The target was the regulatory protein RecX from Colwelliaceae.

Target sequence: MNKDILHQAISYLARREHTQKELVQKLKNKGFEAEEIDEVIRFLVDNNYQSQFRAAQSIIRNRVSRGYGQFYIQNELKQKGISSDIERLAYQDEPVDWFALVEQTYLKKYGDVAIKDPKDKAKRIRFLQARGFSYDEIASVLSLS

Starting minibinder sequence: GKNLTPGEKAEREKIKKKLIKEYNKVVKKVKKAYKKLGKTKEALKAEKILKQFAAIFKEKAKATDLDKMRAVIHKLQLTLQDLEEAIAKQ

All structures and changes in binding described here were predicted by computation, and none was checked by experiment.

The first variant carried I56D, in the binder's second helix, where the isoleucine lay against the target's R15. The mutation was predicted to be very harmful, and the starting design remained the running best. The model could no longer place the binder reliably on the target. A short, charged aspartate probably could not replace the nonpolar contact, even beside an arginine.

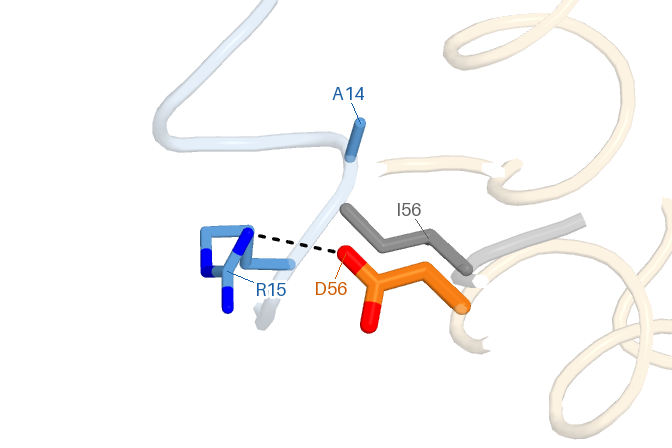
I56D near target A14 and R15, with the old side chain in gray, the new one in orange and target residues in blue. In every panel, a dashed line is a polar contact in that particular model; the text follows the consensus of the predictions, so the two can differ.

Q81E changed a glutamine in the binder's third helix that only grazed the target's K3. This variant came out ahead in the prediction and became the running best. The glutamate made no persistent contact with the target in this structure, so the contacts did not explain the gain.

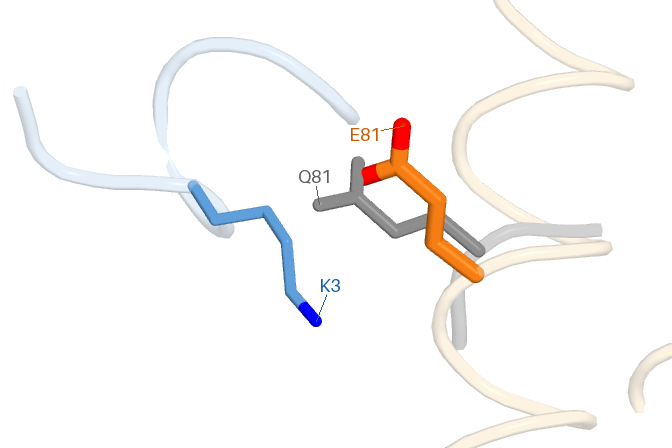
Q81E shown with target K3.

With Q81E carried forward, F53T replaced a second-helix phenylalanine that rested on the target's S11 and A14. By the model, the variant was much less likely to bind, and it was set aside. No dependable bound arrangement emerged. Threonine may have been too small to cover the same surface, and its branching near the backbone is also a poor fit for a helix.

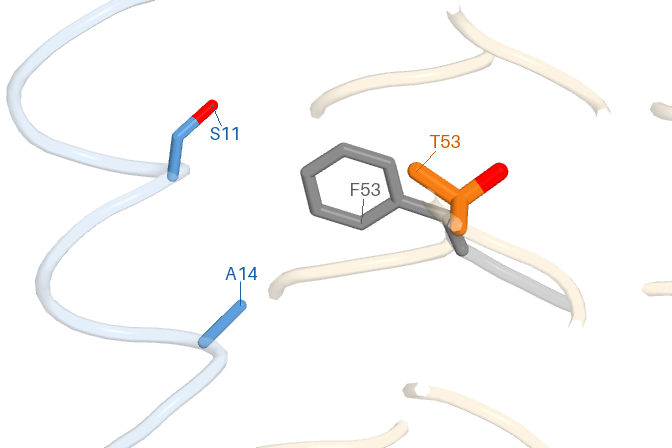
F53T shown with target S11 and A14.

F53N put asparagine in place of the same ring, which covered target S11 and A14 in the running best. It was predicted to diminish binding sharply, so the phenylalanine stayed. The binder's position on the target was again uncertain. As with threonine, a small polar side chain with little preference for helices seemed a poor substitute for a broad hydrophobic one.

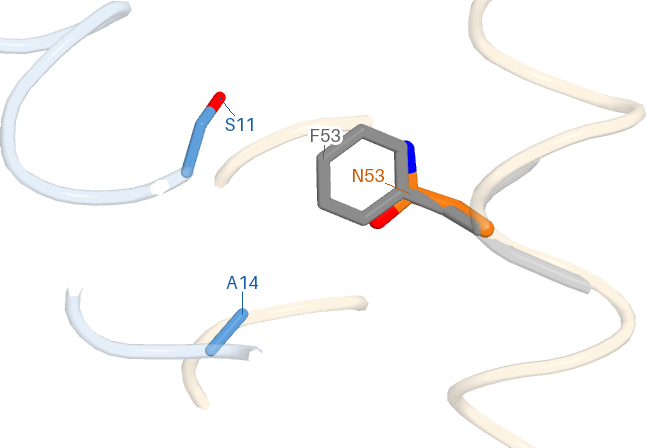
F53N, laid onto the earlier design's pose, with target S11 and A14.

K68R altered a third-helix lysine that lay against target A14, R16 and E17 and formed a salt bridge with E17. The mutation was expected to enhance affinity greatly, making Q81E/K68R the running best. Arginine preserved those contacts, reached target R15 and donated a hydrogen bond to the backbone of target L13, although it sat near the like charge of target R54. Elsewhere, binder R70 took over from A71 in touching target Y49, binder H74 met target I10, and binder D67 came close to the similarly charged target E17. The broad guanidinium group probably helped by engaging the backbone and the acidic side chain at once.

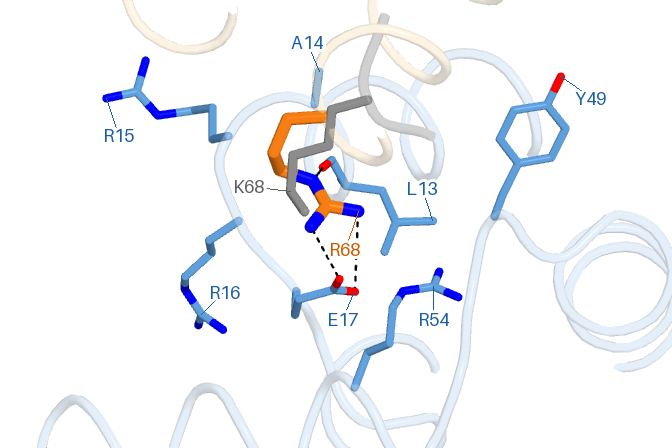
K68R among target L13, A14, R15, R16, E17, Y49 and R54.

E81K reversed the charge of binder E81, which in the new running best formed a salt bridge with target K3. The mutation was predicted to be harmless but offered no advantage, and E81 was retained. The lysine found no stable partner, and binder H74 lost its hydrogen bond to target Y49. This suggested that the salt bridge at position 81 contributed little in this setting.

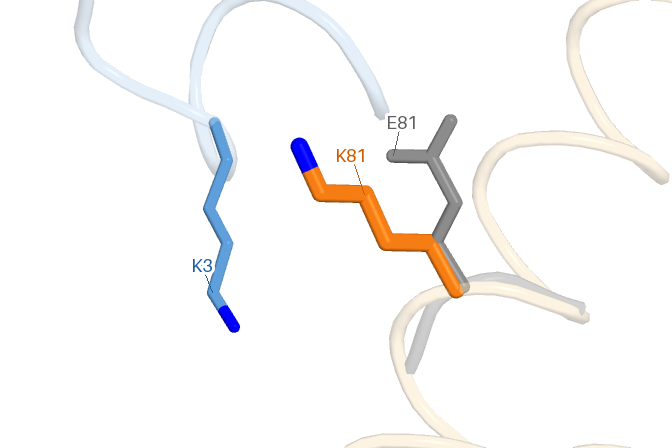
E81K shown with target K3.

K75R changed a third-helix lysine that touched target H7 and I10 and made hydrogen bonds to target S11 and to both the backbone and side chain of H7. The variant came out behind in the prediction and was dropped. Arginine kept most of these interactions but lost the hydrogen bond to the H7 side chain, as did binder D82. The charge was unchanged, so the likely problem was the fit of a larger group into a close polar network.

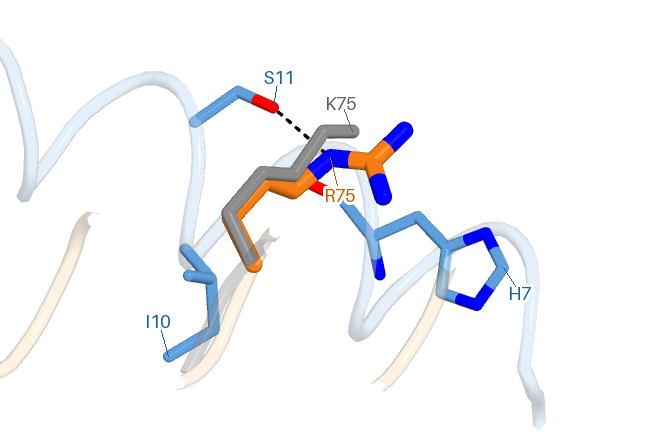
K75R beside target H7, I10 and S11.

K75S shortened the same lysine, which spanned target H7, I10 and S11. It was expected to reduce affinity substantially, and the running best stood. Serine held only the hydrogen bond to S11. Binder D82 also lost its bond to target H7, and binder R70 no longer leaned on target Y49. Serine apparently lacked both the reach to engage H7 and the carbon chain to cover I10.

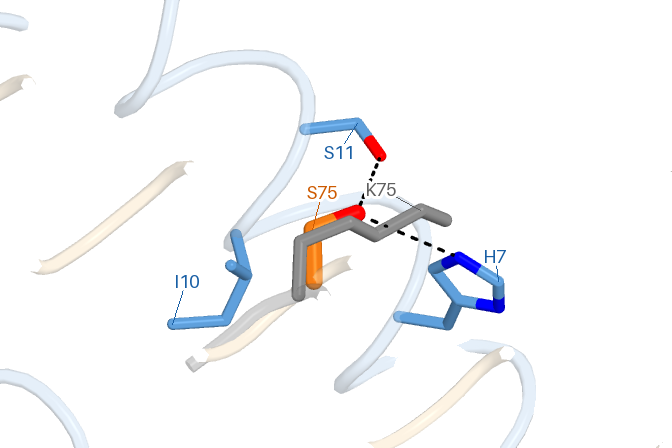
K75S beside target H7, I10 and S11.

F53A trimmed the binder's ring over target S11 and A14 to a methyl group. The mutation was predicted to be harmful and was not kept. Alanine had no lasting contact with the target. Because alanine suits a helix well, the result pointed to the missing ring as a cost shared by all three replacements, with threonine and asparagine perhaps adding penalties of their own.

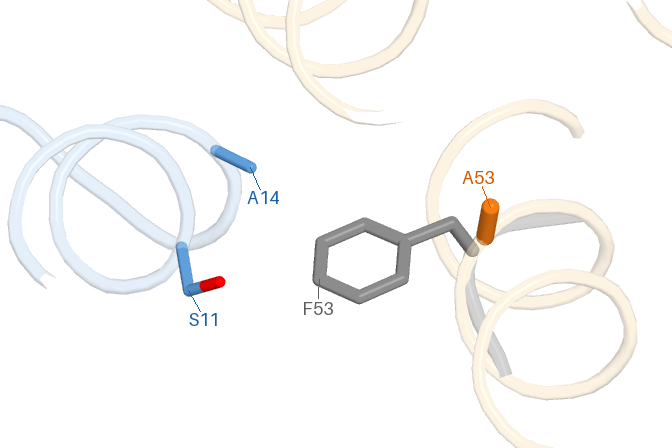
F53A shown with target S11 and A14.

I56W placed a tryptophan where the binder's isoleucine met target R15. The model rated this variant far less likely to bind, and isoleucine was retained. The prediction did not settle on a trustworthy complex, leaving no new contacts to inspect. Taken with I56D, this suggested that the site needed moderate size as well as nonpolar character, and that the indole was too bulky.

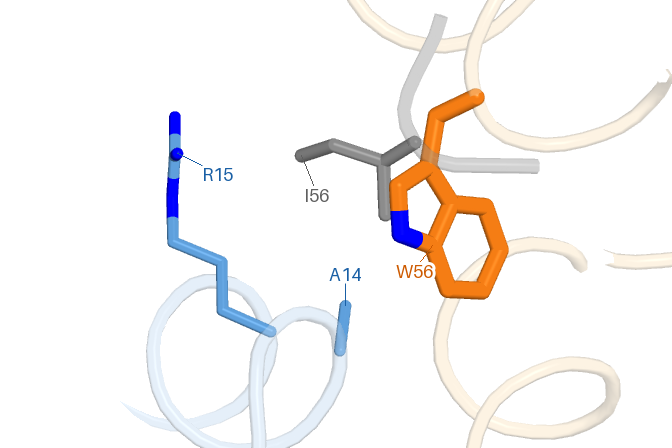
I56W near target A14 and R15.

K60Q replaced a second-helix lysine that donated a hydrogen bond to the backbone of target R15. It was predicted to diminish binding, so it was left out. Glutamine bonded to the backbone of both A14 and R15 on the target, while binder K75 lost contact with target I10. A neutral amide may have been a poorer partner than a positive charge for the carbonyls at the end of this target helix, despite the added bond.

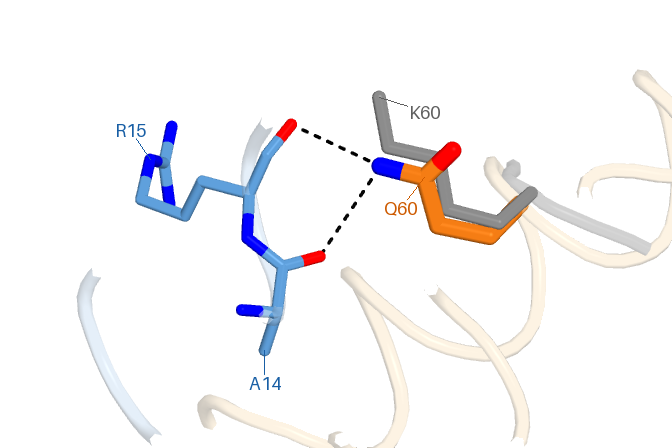
K60Q near target A14 and R15.

A71G removed the methyl group with which this third-helix position touched target A14. The variant fell far behind in the prediction and was discarded. Glycine only brushed target I10 and A14, and the contact between binder R70 and target Y49 disappeared. The mutation probably left a gap in the middle of the interface, and glycine's flexibility may also have loosened the helix.

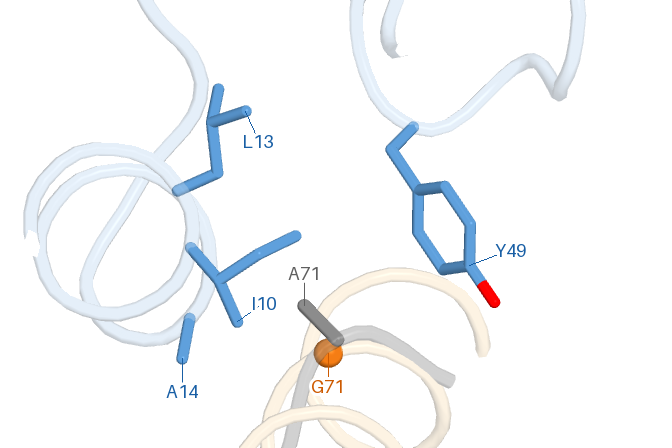
A71G among target I10, L13, A14 and Y49.

K60A cut back the binder lysine that reached the backbone of target R15. This was predicted to be very harmful, and K60 stayed. Alanine did not engage the target consistently, and its surroundings shifted. Binder R68 moved its backbone hydrogen bond from target L13 to A14 and no longer lay snugly against R16 and E17. Binder I56 picked up target A14, while binder D65 approached the like charge of target E17. Glutamine had at least preserved hydrogen bonding, so losing both the donor and the charge plausibly accounted for the larger penalty.

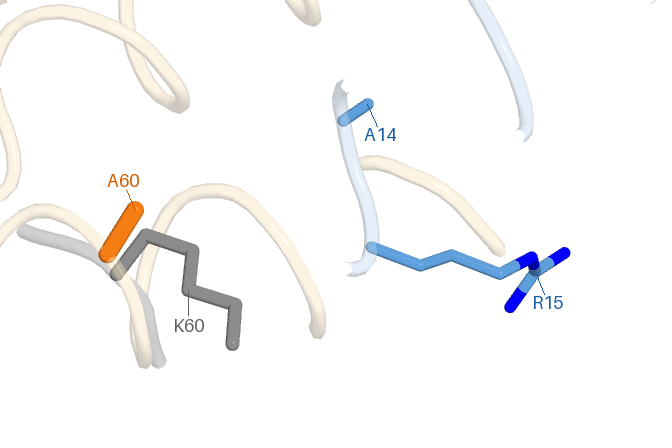
K60A near target A14 and R15.

R70Q changed a third-helix arginine that bonded to the backbone of target N47 and rested against target Y49. It was expected to reduce affinity markedly, leaving the running best unchanged. Glutamine still touched Y49 but made no hydrogen bond to N47. Arginine's length and charged tip were probably needed to hold this target loop.

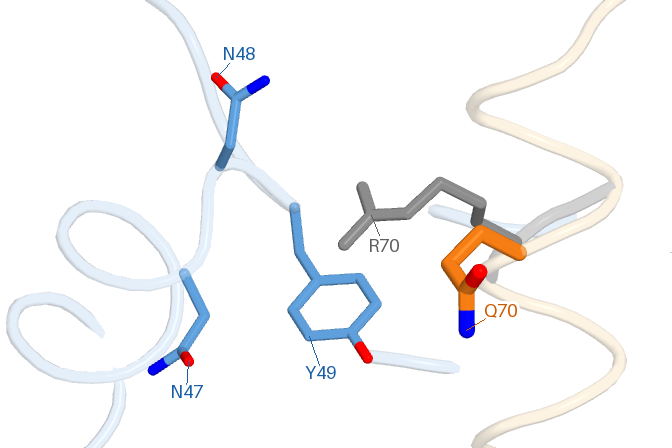
R70Q beside target N47, N48 and Y49.

K75L substituted leucine for the binder lysine that bonded to target H7 and S11 and lay along I10. The variant was less likely to bind, by the model, and was not carried forward. Leucine fitted against all three residues but offered no hydrogen bonds. Binder D82 again lost its bond to H7, while binder K2 gained a contact with target E94. Across the replacements at position 75, enough bulk to cover H7 and I10 seemed to limit the damage, but only lysine supported the whole polar network.

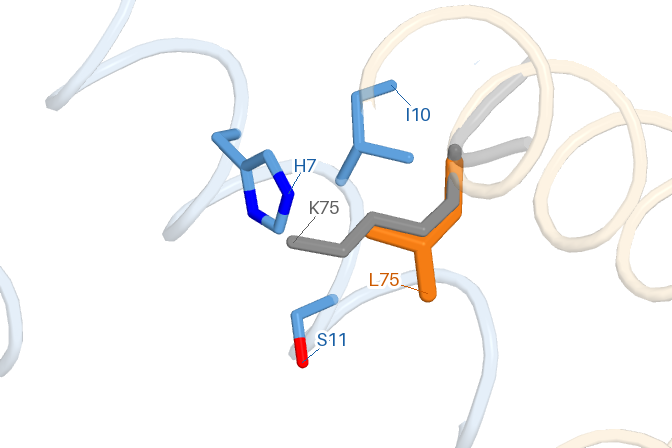
K75L beside target H7, I10 and S11.

H74V replaced a third-helix histidine that contacted target I10, F43 and Y49 and formed a hydrogen bond with Y49. The variant came out about level in the prediction, so the running best kept its histidine. Valine maintained contact with I10 and Y49 but gave up F43 and the hydrogen bond. That bond appeared dispensable, and a better match to the hydrophobic surroundings may have offset the smaller size.

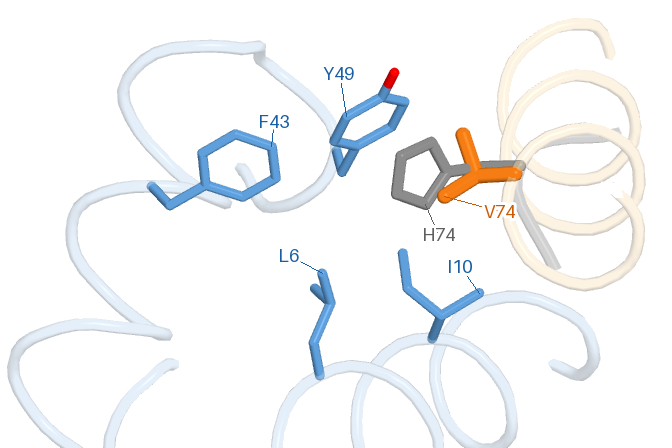
H74V among target L6, I10, F43 and Y49.

H74F exchanged the same histidine, which touched target I10 and F43 and bonded to Y49, for phenylalanine. The mutation was predicted to boost binding and joined the running best. The new ring lost the hydrogen bond but contacted I10, F43 and Y49 and extended to target L6, while binder A71 gained contact with target I10. Phenylalanine probably combined valine's nonpolar character with enough size to cover the patch.

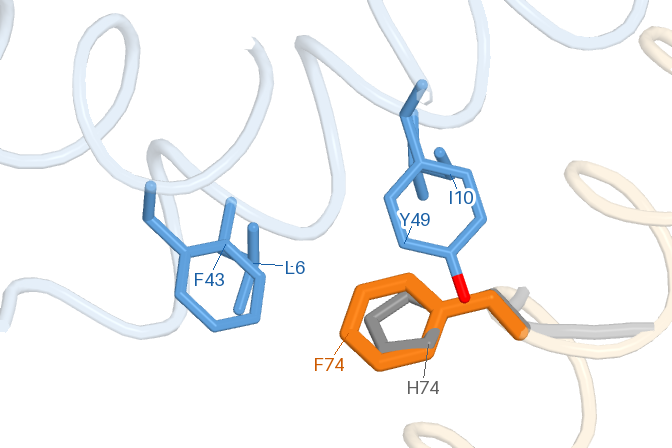
H74F among target L6, I10, F43 and Y49.

The best design overall was K68R/H74F/Q81E, which came out far ahead of the start in the prediction and had a confidently modelled interface.

Final minibinder sequence: GKNLTPGEKAEREKIKKKLIKEYNKVVKKVKKAYKKLGKTKEALKAEKILKQFAAIFKEKAKATDLDRMRAVIFKLQLTLEDLEEAIAKQ

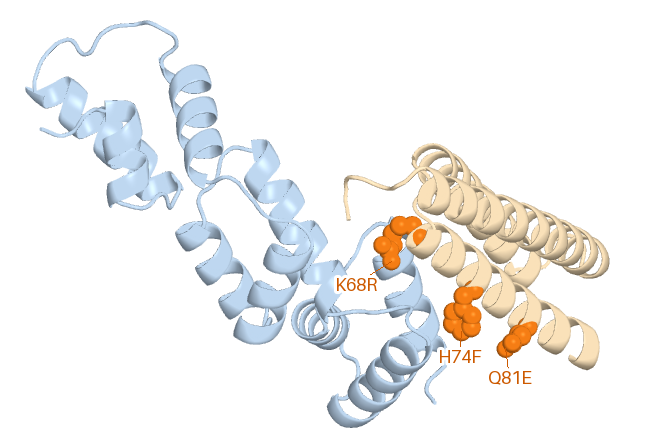
The final complex, with the target in pale blue, the binder in pale orange and the side chains of K68R/H74F/Q81E as orange spheres.

For this target, the predictions favored a binder with well-fitted nonpolar side chains along the target helix running through L6, I10 and A14. These were phenylalanine at binder position 74 for the patch of target L6, I10, F43 and Y49, phenylalanine at 53 over target S11 and A14, isoleucine at 56 against target R15, and alanine at 71. Around them, the model preferred long, positively charged hydrogen-bond donors: binder K60 for the backbone of target R15, R68 for the backbone of target L13 and the charge of E17, R70 for the backbone of target N47, and K75 for target H7 and S11.

At the edge, binder E81, D82 and E85 paired with target K3, although position 81 tolerated a charge reversal. Binder D67 paired with target R54 and binder L78 lay on target L6 and H7, but like D82 and E85 they were never varied, so their importance remained untested. The predictions argued against small replacements at 53, an acidic or very bulky residue at 56, glycine at 71, and shorter neutral side chains at 60, 70 or 75. They also favored choosing between lysine and arginine site by site, with arginine at 68 and lysine at 75.